The target is a CBM-cenC domain-containing protein from Eubacteriales, and the sequence studied may represent a single domain of it.

Target sequence: MPQLLVNPGFETGLLAPWTSTGIVNVLTAPPDAAHTGTKSVELDSDTTGASISQIVFFPILPGSSLRLSFFLRRDAGFSTDITATVTNFGIPVLTISIPAASNPEEEENEWAYYEGYSSPLPFGAPFGVTVTVSIAGVPKGDAQVVFDDIFLFPFF

The site spans several strands and neighbouring loops, combining acidic side chains with small nonpolar patches. The binder is a 118-residue nanobody.

Starting sequence: EVQLQASGGGLVQPGGSLRLSCAASGIIFGINYISWYRQAPGKQREVVATITSQGHTKYQDSVEGRFTISRDMAKNTVYLQMNSLKPEDTAVYFCNAKYSELSKVEYWGQGTQVTVSS

All structures and effects on binding described here come from computational prediction rather than laboratory testing. Residues are numbered sequentially along each chain, not by an antibody scheme. Each mutant is made from, and compared with, the template, meaning the best nanobody so far.

## Mutant 1: positions 56 and 99

H56->S and Y99->K replace a CDR2 histidine resting on target I23 and a CDR3 tyrosine lying against target A29 and P30. The mutant is predicted to bind more loosely. It cannot be placed reliably on the target; lost ring packing may be responsible, but the two substitutions cannot be separated.

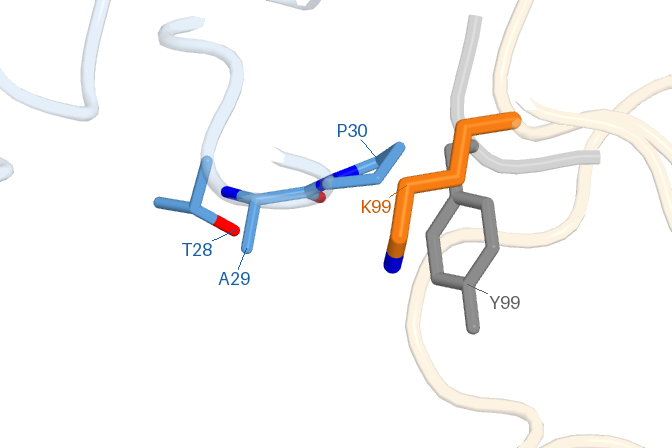
Y99->K beside target T28, A29 and P30, with the old side chain gray, the new one orange and target residues blue. Throughout, dashed lines are the polar contacts of just the one model drawn; some don't hold up in repeat predictions, and the text doesn't count them.

## Mutant 2: positions 99 and 102

Y99->R and L102->F both alter CDR3. Y99 covers target A29 and P30, while L102 touches target Q144 and V145 and makes a backbone hydrogen bond to N109. The computed interface is worse than the template's. No dependable binding geometry emerges, although both mutants with a cation at position 99 fare worse, consistent with a preference for a ring beside the proline.

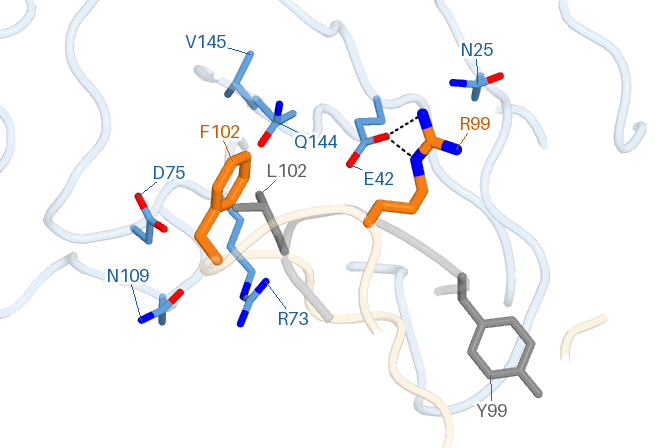
L102->F and Y99->R with target residues including E42, R73, N109, Q144 and V145.

## Mutant 3: positions 29 and 52

F29->L changes a CDR1 residue that leans on target T28, and T52->Q changes a CDR2 residue that grazes target I23. The modelled complex seems about as tightly bound, and the template is retained. L29 has no stable partner, whereas Q52 meets target I23 and hydrogen bonds to D44. Other hydrogen bonds shift, with target N25 exchanging binder Y33 for Q54, so gains and losses may cancel.

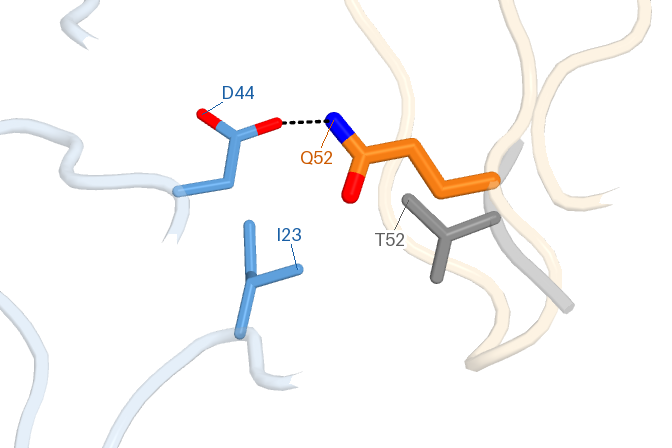
T52->Q beside target I23 and D44.

## Mutant 4: positions 33 and 100

Y33->R replaces a CDR1 tyrosine that hydrogen bonds to target N25, E42 and D44. S100->R replaces a CDR3 serine that touches target L27 and hydrogen bonds to E42. This sequence is expected to bind more loosely, and its placement is uncertain. Arginine complements the nearby acids in charge, but may not reproduce the fit of the original residues.

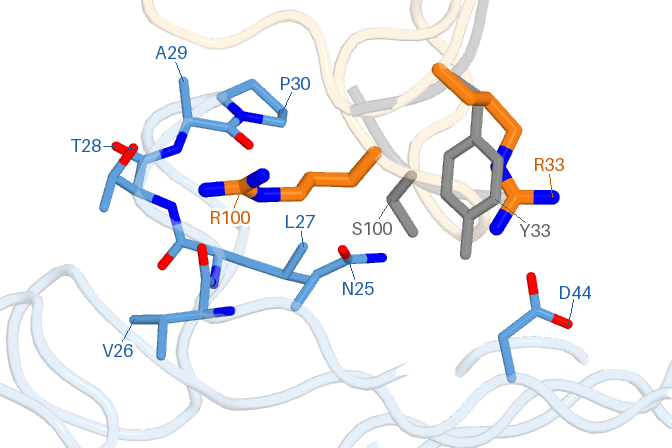
Y33->R and S100->R laid onto the template's pose, near target N25, L27, P30 and D44.

## Mutant 5: position 58

K58->R exchanges a CDR2 lysine that forms a salt bridge with target D142. The predicted interface is far better, and this mutant becomes the template. R58 lies against target D142 and forms salt bridges with both D142 and D44, although binder L102 loses contact with target V145. The broad guanidinium group probably spans neighbouring carboxylates in a way that the lysine amine cannot.

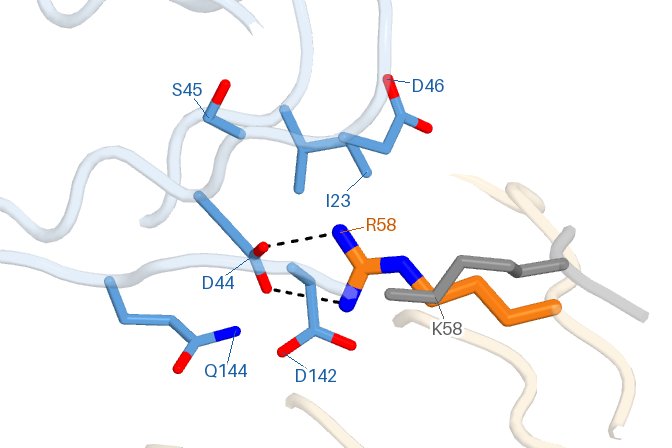
K58->R among target D44, D46, D142 and Q144.

## Mutant 6: positions 101 and 102

E101->F and L102->F place adjacent rings in CDR3. E101 touches target Q144, makes a backbone hydrogen bond to E42 and sits near the like-charged D44; L102 now rests on target D75 and Q144. The modelled complex seems more loosely bound. F101 keeps the backbone bond and the packing, and F102 spreads over target R74, D75, N109 and Q144 to V146. However, binder S100 loses its hydrogen bond to target E42, which may outweigh the wider contact.

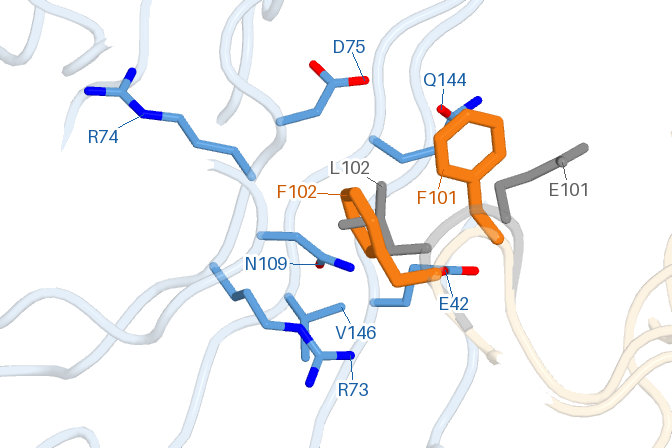
E101->F and L102->F with target E42, R74, D75, N109 and Q144.

## Mutant 7: positions 32 and 33

N32->H and Y33->I alter CDR1, where N32 touches target N25 and Y33 hydrogen bonds to target N25, E42 and D44. Binding is predicted to be far looser, with no reliable arrangement of the complex. Isoleucine cannot supply the tyrosine's side-chain hydrogen bonds, a plausible cause, though the histidine may also contribute.

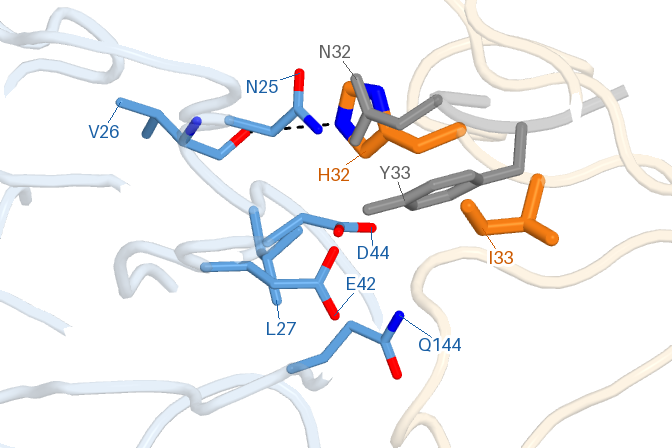
N32->H and Y33->I near target N25, L27, E42 and D44.

## Mutant 8: position 56

H56->Y enlarges the ring resting on target I23. The computed interface is worse than the template's. Y56 reaches target G22 as well as I23, and binder Q54 gains a hydrogen bond to the G22 backbone, but binder S53 loses its bond to target N25. The larger ring may shift CDR2 unfavourably.

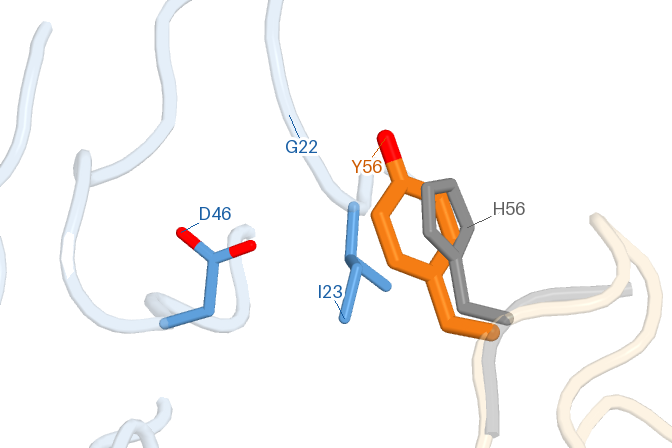
H56->Y beside target G22, I23 and D46.

## Mutant 9: positions 54 and 56

Q54->T shortens a CDR2 residue that hydrogen bonds to the backbone of target V24, and H56->G removes the ring on target I23. In the prediction, the complex seems more loosely bound. T54 only brushes target I23, and G56 makes no lasting contact. CDR2 probably loses its hold on this edge through either substitution or both.

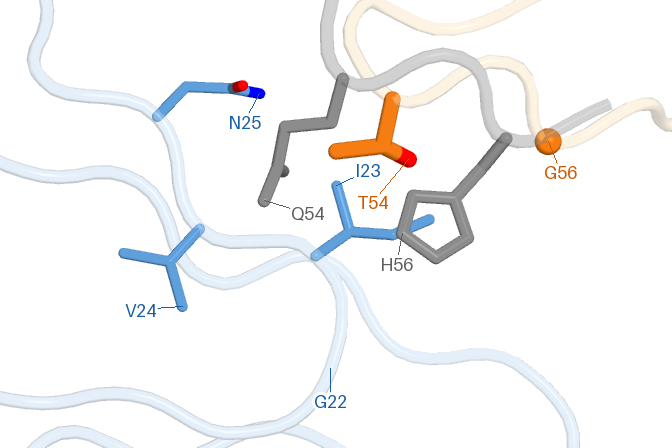
Q54->T and H56->G alongside target G22, I23, V24 and N25.

## Mutant 10: position 102

L102->D puts an acid in place of the leucine lying against target D75 and Q144. The sequence is expected to bind far more loosely, and no trustworthy pose is found. Aspartate likely sacrifices nonpolar packing while bringing a negative charge close to target D75.

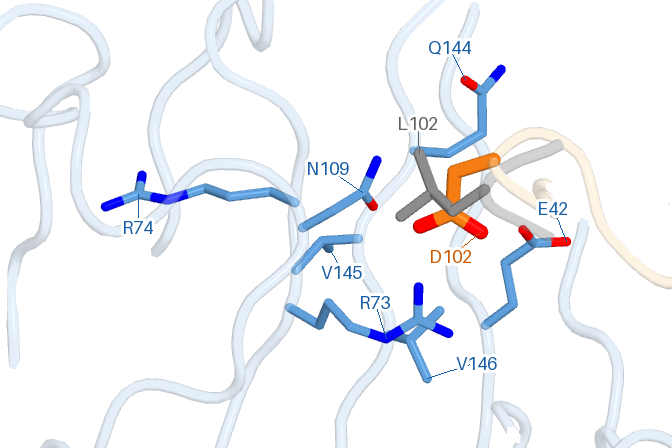
L102->D laid onto the template's pose, among target E42, R73, R74, N109 and Q144.

## Mutant 11: position 29

F29->D replaces the ring on target T28 with a carboxylate. The predicted interface is about equal to that of the template, which is retained. D29 has no persistent target contact, like leucine earlier, suggesting that the original packing contributes little.

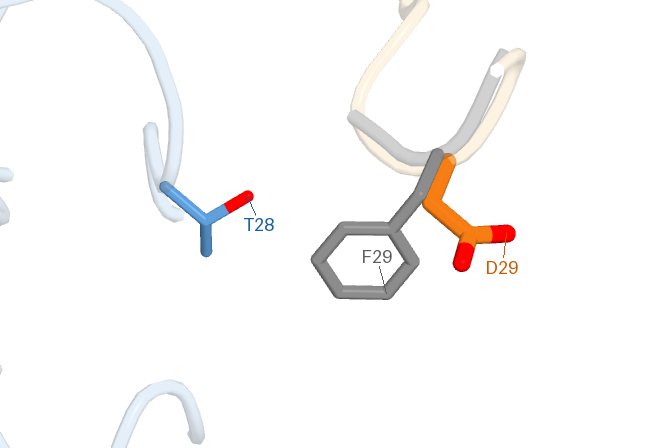
F29->D near target T28.

## Mutant 12: position 54

Q54->I exchanges the amide that bonds to the backbone of target V24 for a branched hydrocarbon. The modelled complex seems more loosely bound. I54 settles against target I23, and binder V105 gains contact with target P30, but the hydrogen bond is gone. Together with the threonine mutant, this suggests that glutamine's polar reach matters.

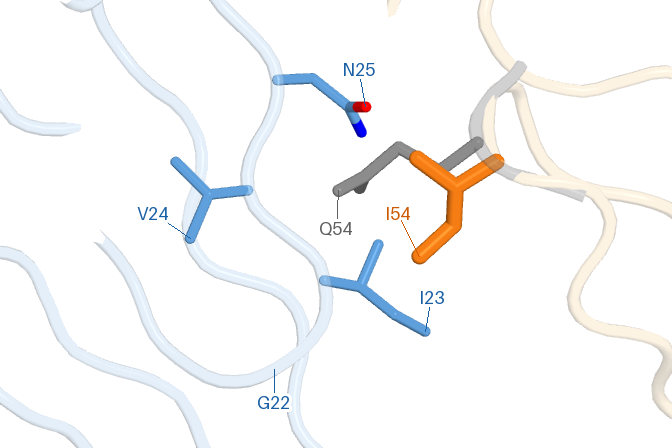
Q54->I alongside target G22, I23, V24 and N25.

## Mutant 13: positions 58 and 100

R58->Y replaces the arginine paired with target D44 and D142, and S100->G removes the side chain contacting target L27 and E42. Predicted binding is far looser, and the new contacts cannot be assigned. Both substitutions remove partners of target acids, so either could account for the decline.

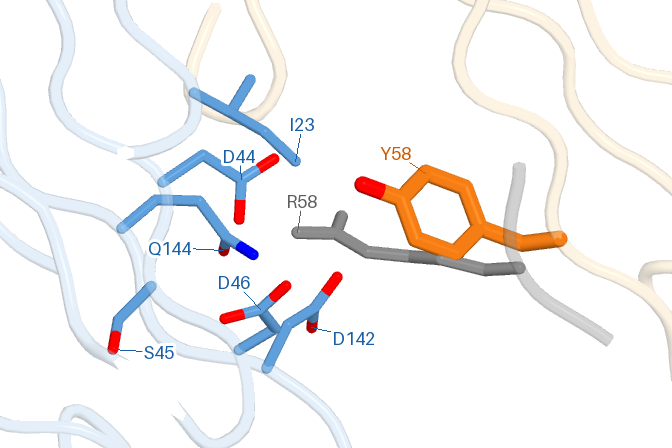
R58->Y near target D44, D46 and D142.

## Mutant 14: position 100

S100->T adds a methyl group to the serine that touches target L27 and hydrogen bonds to E42. The computed interface is far worse than the template's, without a well-defined pose. Because threonine retains a hydroxyl, the likely difficulty is a space too narrow for its branch.

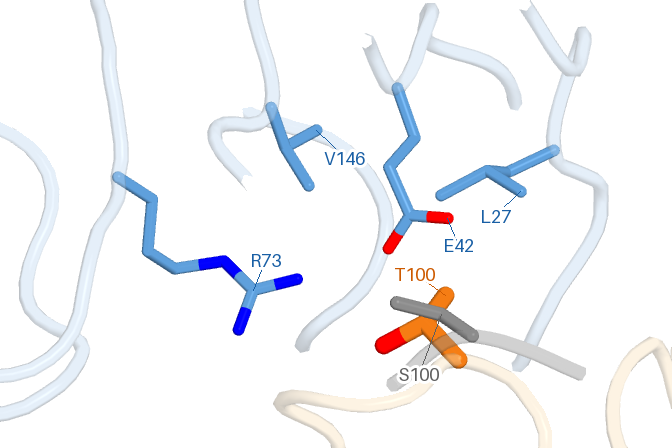
S100->T among target L27, E42, R73 and V146.

## Mutant 15: positions 52 and 100

T52->I changes the residue skimming target I23, and S100->W changes the serine beside target L27 and E42. The modelled complex seems far more loosely bound and has no reliable geometry. Crowding at position 100 would agree with the threonine result, although an effect of I52 cannot be excluded.

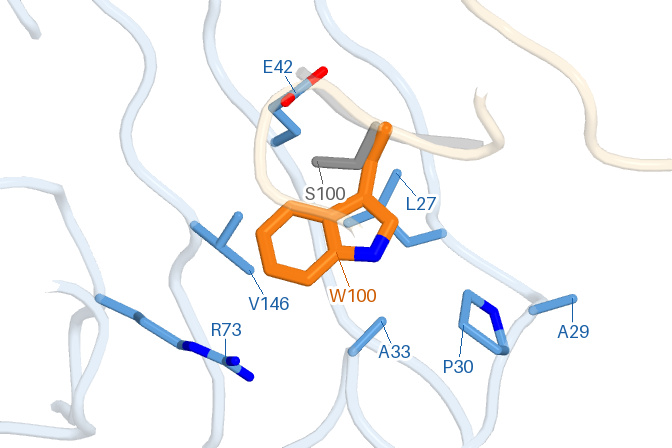
S100->W with target L27, P30, E42, R73 and V146.

## Mutant 16: positions 29 and 101

F29->S removes the ring on target T28. E101->F replaces the glutamate that touches target Q144, makes a backbone hydrogen bond to E42 and lies near D44. The sequence is predicted to bind more tightly and becomes the template.

S29 has no steady partner, F101 rests on target Q144, and binder L102 gains contacts with target R74 and V145, while binder S53 loses its bond to target N25. Relief of charge repulsion may help, but neither substitution is tested alone. The opposite outcome of mutant 6, which also contains F101, suggests that the accompanying residues matter, perhaps especially leucine at position 102.

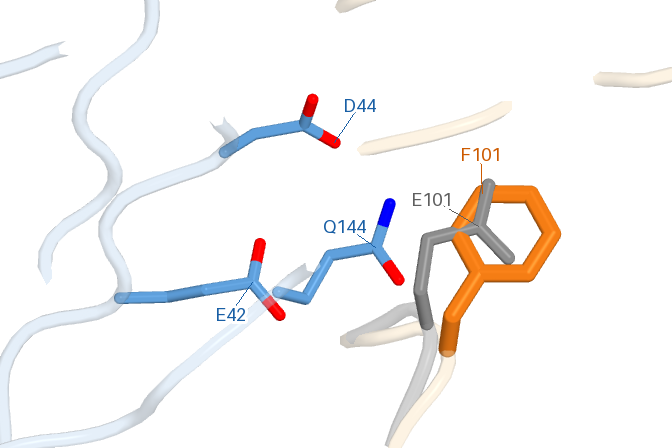
E101->F beside target E42, D44 and Q144.

## Mutant 17: position 105

V105->F enlarges a CDR3 residue that touches target P31. The predicted interface is better than the template's, and the substitution is kept. F105 extends across target P30, P31 and D32. Elsewhere, binder R58 gains a salt bridge with target D46, and binder L102 loses a backbone hydrogen bond to target R73. An aromatic face probably covers the proline rings more fully than valine can.

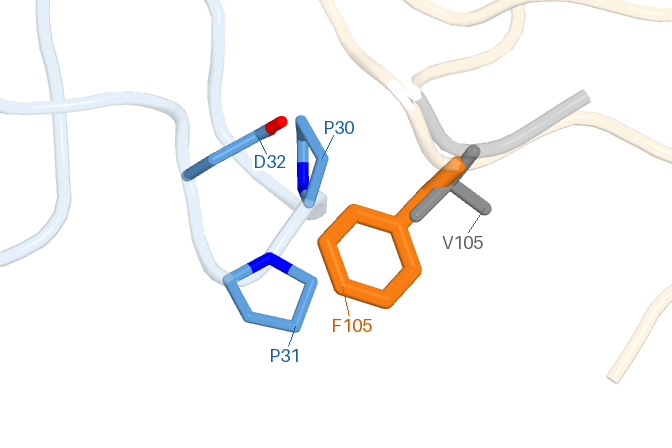
V105->F against target P30, P31 and D32.

## The resulting design

The best design carries F29->S, K58->R, E101->F and V105->F. Its predicted binding is far better than that of the starting nanobody, and its interface is modelled with confidence.

Final sequence: EVQLQASGGGLVQPGGSLRLSCAASGIISGINYISWYRQAPGKQREVVATITSQGHTRYQDSVEGRFTISRDMAKNTVYLQMNSLKPEDTAVYFCNAKYSFLSKFEYWGQGTQVTVSS

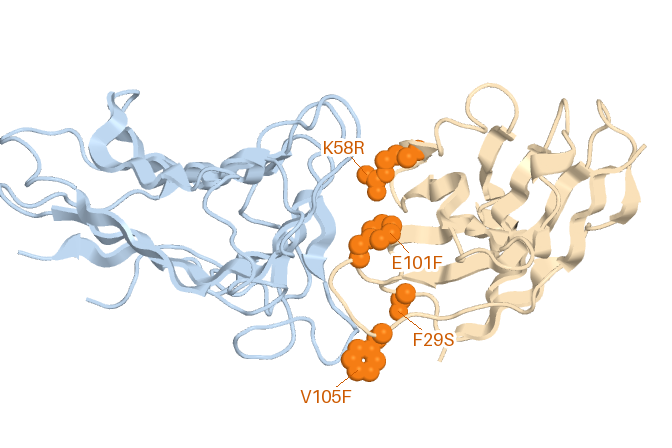
The whole final complex, with the target pale blue, the binder pale orange and side chains that differ from the start as orange spheres.

## What the target favours

The predictions favour precisely placed partners for the target's acids. Arginine at binder position 58 gives the clearest gain and ultimately engages target D44, D46 and D142. Binder Y33 hydrogen bonds to target E42 and D44, and the small S100 also bonds to E42. At the margins, binder Q54 reaches the backbone of target V24, while untested contacts join binder D61 to target K140 and binder S103 and K104 to target D32.

Around this polar centre, the favoured binder has aromatic rings at positions 99 and 105 over the target's proline-containing loop, histidine at 56 against target I23, and leucine at 102. Phenylalanine at 101 is favoured in the company of S29 and L102, and position 29 itself appears permissive.

The predictions argue against enlarging S100, placing an acid at 102, trading Q54 for a shorter or nonpolar residue, or putting tyrosine at 56. Paired substitutions also caution against replacing Y33, R58 or Y99. Neither extra positive charge nor wider contact is sufficient for tighter predicted binding; each seems useful only where it fits the local geometry.